User: The target is a DNA-binding protein from Aurantimicrobium, possibly just one domain of it.

Target sequence: MQTYFFDVEIEELDREDETWIDFFATRKFEAFFSWRDFQTYLNCYVEAETPGEVLDMVFTEIAKTELSVLRIVVDLIGVQDIAIDYSVSRETARLWANGHRRNGFPKRFTQVGNKSAWARSDVHAWAVKNNLAREATEQPLPIDVVEMFNGDLARSRIGNELRPLTVSLSE

Starting minibinder sequence: MNEILELETKNGKYKISLKRLLRVFRMTKSFDDDSNDVYILIADYRIHLELDDDGIVEITVRDRDGKLQIQKNVKFDEN

Co-folded model of the target and the binder:
């Protein structure tokens, strides 16, 4: 049994709607709503045996509501985040990320400009294998689970529209 | 940071660790998002988190009528 943390991006909600006051009040899992710069989230902390159970628990409860789910946030971190997460200097984290120190550091997930980014879950798995992470009671959702779920959401959105558009647009 | 924020609700006490609350500043955000303000809804409370340049987060908890219930500052760890 482990606690998984992750964030669900949702469409903007009416903060004055009383239905959200007691949302998750009985708390099969801990969650709260947050927003920053007009993006709205459900921040989740879920104790479960498997990532599949996490998704079942959260999205079963979401399905009872009018919340509109955009995606599970892809949790990406940079060199500075790695340094913070593992209590090392930025230079040490940079050496890990460049493969100049220790073996098997995960491949980057993406790069924006000059800044490389890695999936937090990949770095966590690597750190555990290298005895650099203490056994945490909290861990991120694995990136493959996030991508699979988001892919299923995307298929659901595209499936109905894709058939008419594919026939009509010849793209 | 193991400190717990406790909120009295009509359904009993709601408890959340400051570590979990403050993780919102560690979320992946859009490239251009420099916002240091996060707003949180828990039960009938409105929570405002504001991160300053010195790495201090001001936590302001108001009830649904806007009445201040809690105001405190905590140090937030970042590079």
């Amino acid at each position: 049994m482990q606690t998984y943390f992750f964030d669900v991006e949702i469409e903007e909600l009416d903060r004055e709607d009383e239905t959200w006051i007691d949302f998750f009040a009985t708390r099969k899992f801990e969650a709260f709503f947050s927003w920053r710069d007009f993006q709205t989230y459900l921040n989740c902390y879920v104790e479960a045996e498997t990532p599949g159970e996490v998704l079942d628990m959260v999205f079963t409860e979401i399905a009872k509501t009018e919340l509109s789910v955009l995606r599970i946030v892809v949790d990406l971190i940079g060199v500075q985040d790695i340094a913070i997460d593992y209590s090392v200097s930025r230079e040490t984290a940079r050496l890990w990320a460049n493969g100049h120190r220790r073996n098997g550091f995960p491949k980057r997930f993406t790069q924006v400009g000059n800044k490389s980014a890695w999936a937090r879950s990949d770095v966590h798995a690597w750190a555990v294998k290298n005895n650099l992470a203490r056994e945490a009671t909290e861990q991120p959702l694995p990136i493959d689970v996030v991508e699979m779920f988001n892919g299923d959401l995307a298929r659901s959105r595209i499936g109905n529209e894709l058939r008419p558009l594919t026939v009509s647009l010849s793209e | 940071m193991n400190e717990i924020l406790e909120l009295e609700t009509k359904n009993g006490k709601y408890k959340i660790s400051l570590k979990r609350l403050l993780r919102v500043f560690r979320m992946t955000k859009s490239f251009d998002d420099d916002s240091n303000d996060v707003y949180i809804l828990i039960a009938d409370y409105r929570i405002h988190l504001e991160l300053d340049d010195d790495g201090i987060v001001e936590i302001t908890v108001r009830d649904r009528d806007g009445k201040l219930q809690i105001q405190k500052n905590v140090k937030f760890d970042e590079n």

Model: All structures and binding effects discussed here are computed predictions, not measurements.

User: For the first trial, explain what R64V in the binder does to binding.

Model: It leaves predicted binding about unchanged. Loop residue R64 forms a salt bridge with target E18 and leans on target I21. Valine only grazes I21, so the bridge seems dispensable. The starting design remains the running best.

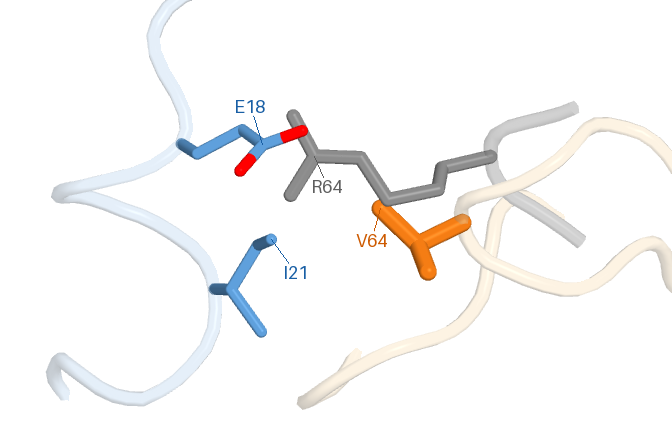
R64V near target E18 and I21, with the old side chain gray, the new one orange and target residues blue. Each close-up shows one of several predicted models, with close polar atoms joined by dashes; some don't hold up in repeat predictions, and the text doesn't count them.

User: After the K10E substitution, does binding go down?

Model: No, it is predicted to stay level. The binder's loop lysine pairs with target D22, while glutamate finds no lasting partner. This salt bridge also looks optional.

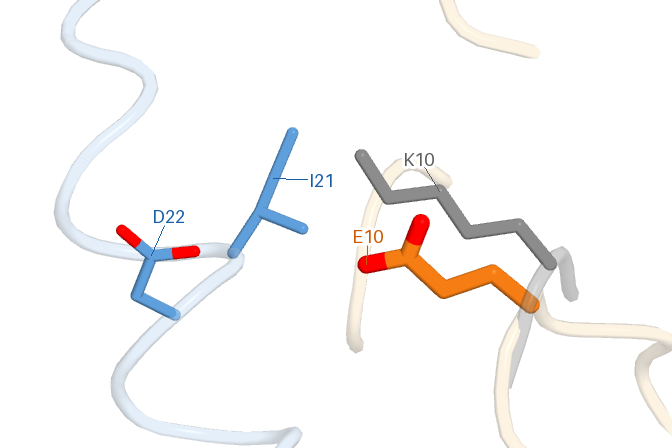
K10E near target I21 and D22.

User: Is the Y14I variant a weaker or stronger partner?

Model: Apparently neither, in the model. Y14, on the binder's second strand, only brushes target R27, E30 and A31, so little is lost when isoleucine drops those contacts.

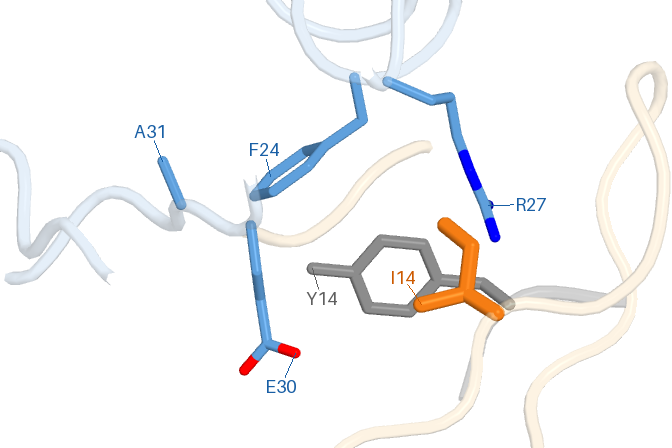
Y14I near target F24, R27, E30 and A31.

User: What would you anticipate from K10V, V24I, D37V and N79H together?

Model: Essentially no predicted change. Binder helix position 24 trades target F32 for N43 and keeps its backbone hydrogen bond to R36. Positions 10 and 79 let go of target D22 and I84, while position 37 stays marginal.

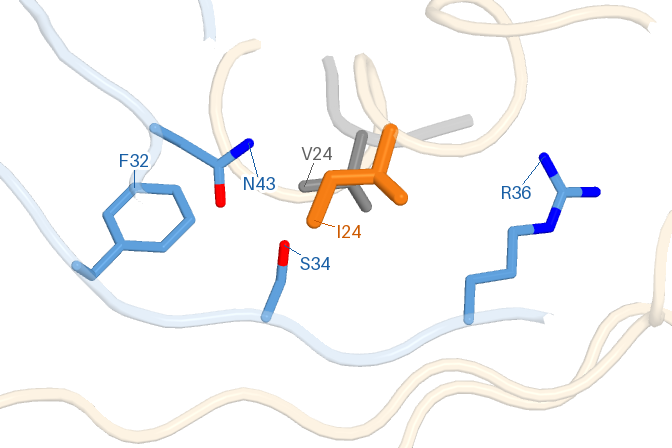
V24I near target F32, S34, R36 and N43.

User: Explain what I16R, R23Q, R26K and N79L do together.

Model: They impair predicted binding. In the binder's helix, position 23 gives up target F5, D7 and Y45 for a hydrogen bond to D85, while position 26 trades bridges to D81 and D85 for D7. Strand position 16 leaves target F32 to pair with E30 and E138, and L79 only grazes I84. The new polar contacts may not repay the lost aromatic packing, but no substitution is isolated.

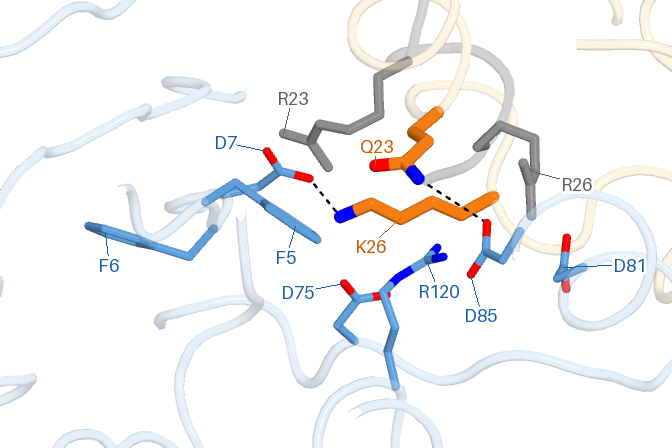
R26K and R23Q near target F5, D7, D81 and D85.

User: With R23Y, M27L, K29E and F31R, does binding go down?

Model: Yes, it is predicted to fall. Tyrosine at binder position 23 keeps target F5 and hydrogen-bonds to D75 and R120, but loses Y45 and the D7 salt bridge. In the following loop, L27 loses target Y41, E29 sits near the like-charged D81, and R31 leaves V112. Both sets replacing R23 fare worse, which suggests, without proving, that it matters.

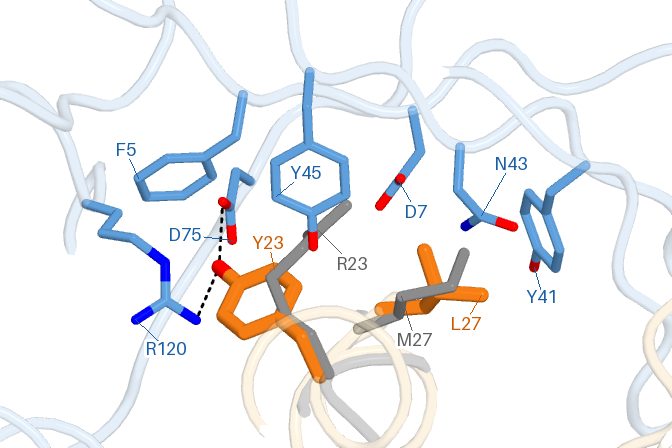
R23Y and M27L near target F5, D7, Y41 and Y45.

User: Is E78D a weaker or stronger partner?

Model: Neither, by prediction. This loop position near the binder's end makes no lasting target contact with either acid.

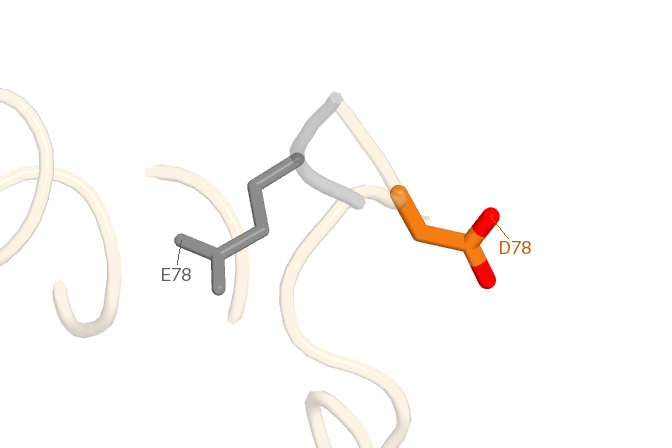
E78D, with the old binder laid onto the new pose and no target residue close enough to draw.

User: What would you anticipate from D44P?

Model: Essentially no change in computed binding. Binder loop residue D44 rests against target I21, and proline does not. Neighbouring binder A43 loses its backbone hydrogen bond to I21 but nestles against it instead, perhaps compensating.

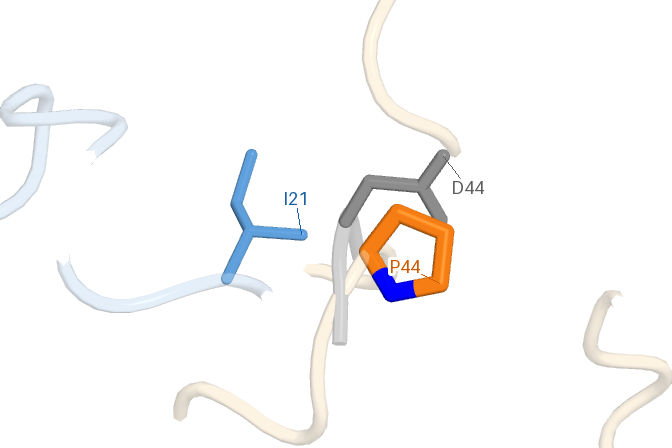
D44P near target I21.

User: Explain what L41Y does.

Model: It impairs predicted binding. L41 lies on the binder's third strand, pairing its backbone with target F33 while its side chain touches F33 and W35. Tyrosine keeps F33 but swaps W35 for R15, and binder R26 loses its salt bridges farther away. The larger ring may fit this site less well.

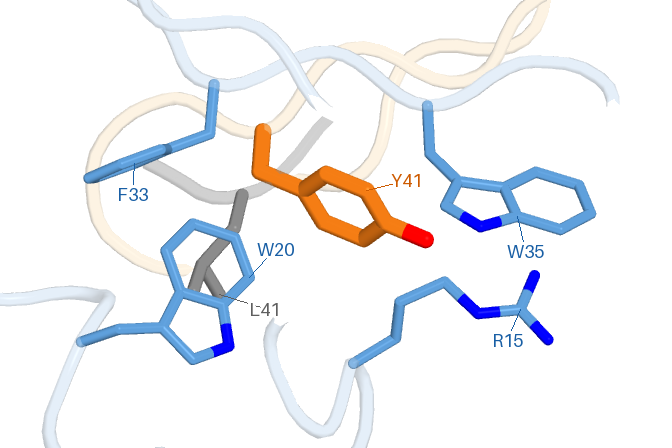
L41Y near target R15, W20, F33 and W35.

User: After Y14Q, K29E, Y39R and L41F, does binding go down?

Model: Yes, in the prediction. Binder position 39 keeps its backbone pairing with target W35, but loses side-chain packing there and brings a positive charge near target R15. Binder F41 touches R15 and W35 but no longer lies against the F33 side chain, while Q14 and E29 contact little. Repulsion and another ring at 41 are plausible causes that this trial cannot separate.

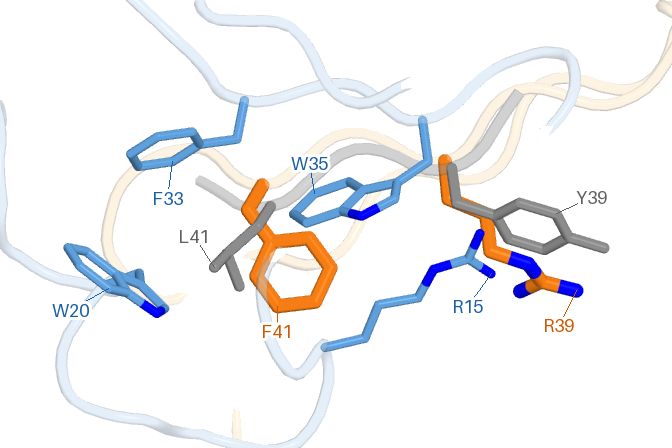
L41F and Y39R near target R15, W20, F33 and W35.

User: Is F31A a weaker or stronger partner?

Model: Neither, it appears from the model. Binder loop residue F31 touches only target V112 in this pose, and alanine gives that up at no evident cost. The starting design is still the running best.

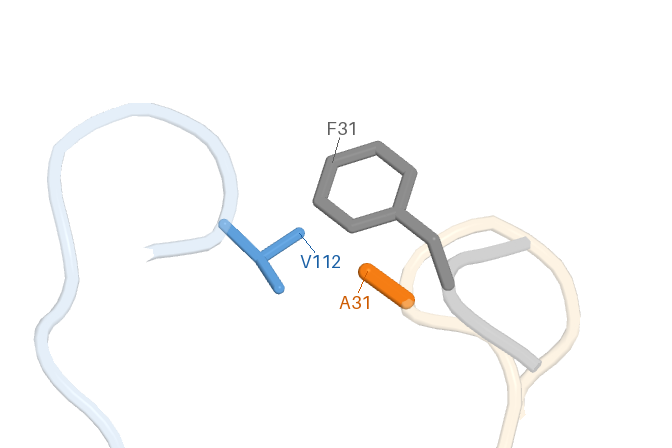
F31A near target V112.

User: What would you anticipate from Y14K, M27A, I42F and N79Q?

Model: A predicted improvement, making this the running best. Binder K14 lies against target A25 and hydrogen-bonds to its backbone, where tyrosine made only glancing contacts. On the third strand, F42 keeps target F32 and adds E30. Binder A27 leaves target D7 and Y41, which binder R26 takes up in place of D81 and D85, and Q79 releases I84. The added contacts may help, but no single substitution earns the credit.

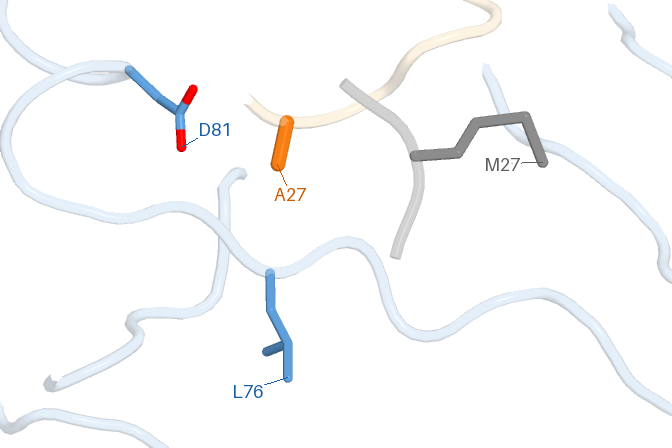
M27A near target L76 and D81, with the old binder laid onto the new pose.

User: Explain what I16P, F25W, A27G and F42A do to that design.

Model: They greatly impair predicted binding, and the pose shifts. Binder P16 and A42 both lose target E30, and A42 hardly reaches F32. Binder W25 keeps only a backbone bond to target R36, and G27 has no lasting contact. Removing the ring at 42 probably costs packing, while proline may distort its strand.

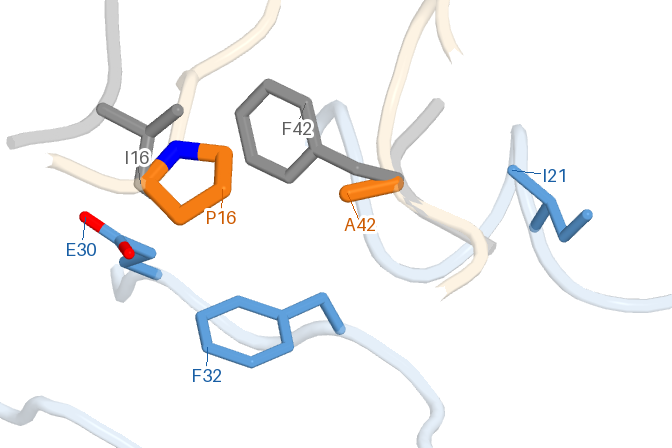
I16P and F42A near target I21, E30 and F32.

User: After Y39D, does binding go down?

Model: No, it is predicted to go up, and this becomes the running best. Binder Y39 rests against target R15 and W35. Aspartate keeps the backbone pairing with W35 and forms a salt bridge with R15. Charge matching is the likely reason, consistent with the poorer set that put arginine here.

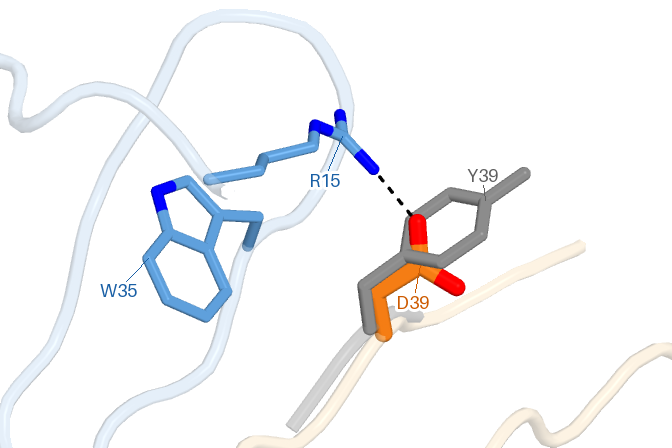
Y39D near target R15 and W35.

User: Is the variant with R20S, T28S, F31Q and Q79Y weaker or stronger?

Model: Much weaker, the model suggests. Serine at binder helix position 20 still touches target Y45 but loses arginine's salt bridges to E30 and E138. In the running best, binder F31 sits among target L76, I77, G78, V112, K115 and A117, a largely nonpolar patch that glutamine abandons. Binder S28 leans on target R36, and Y79 finds no partner. The losses at 20 and 31 could each contribute.

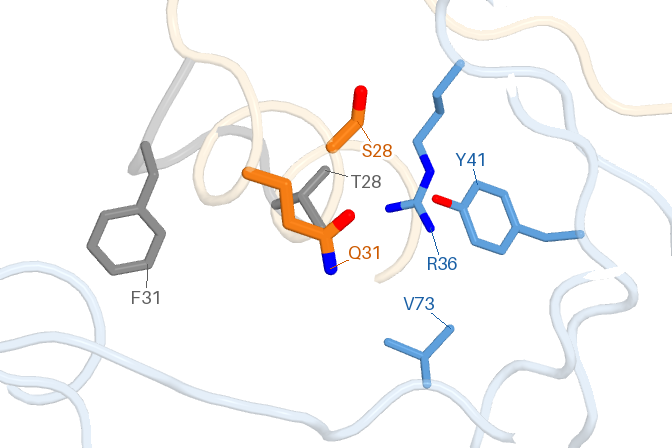
F31Q and T28S near target R36, Y41 and V73, with the old binder laid onto the new pose.

User: What would you anticipate from N11R, K14V, F25L and F31D?

Model: A large predicted decline. Binder R11 keeps target T26 but loses A25 and the hydrogen bond to D22. Binder V14 releases A25, L25 releases R36, and D31 leaves the nonpolar patch, which would poorly suit a charge. F31 may matter more here than in the starting pose, where alanine is tolerated, though these grouped substitutions cannot confirm that.

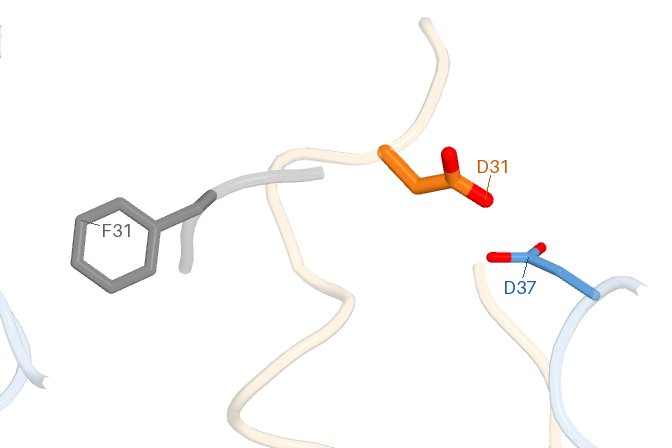
F31D near target D37, with the old binder laid onto the new pose.

User: Which design is best overall, and what does this target want from a binder?

Model: The best carries Y14K, M27A, Y39D, I42F and N79Q. It is predicted to bind better than the start, with a confidently modelled interface.

Final sequence: MNEILELETKNGKKKISLKRLLRVFRATKSFDDDSNDVDILFADYRIHLELDDDGIVEITVRDRDGKLQIQKNVKFDEQ

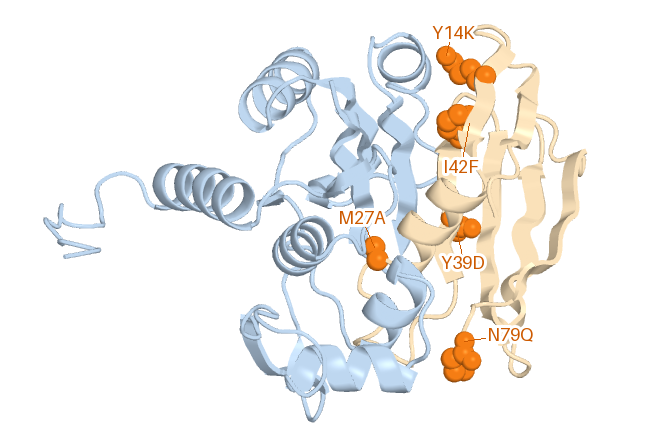
The final complex, with the target pale blue, the binder pale orange and side chains that differ from the start as orange spheres.

The predictions favor a binder strand paired with the backbone of target F33 and W35. It does best with an acid at 39 facing target R15 and with leucine rather than tyrosine at 41, the preferences that single substitutions support.

Grouped substitutions suggest the rest. Nonpolar binder I16 and F42 cover target F32, helix arginines at 20 and 23 meet target E30, E138 and D7, and F31 fills the patch around L76 and V112. Polar binder N11 and K14 supply hydrogen bonds near target D22 and A25. Binder positions 10, 44, 64 and 78 look tolerant, at least in the starting design.

The predictions argue against a positive charge at 39, an aromatic ring at 41, stripping the packing at 16 and 42, replacing the arginines at 20 and 23, or making 31 polar once it occupies its patch.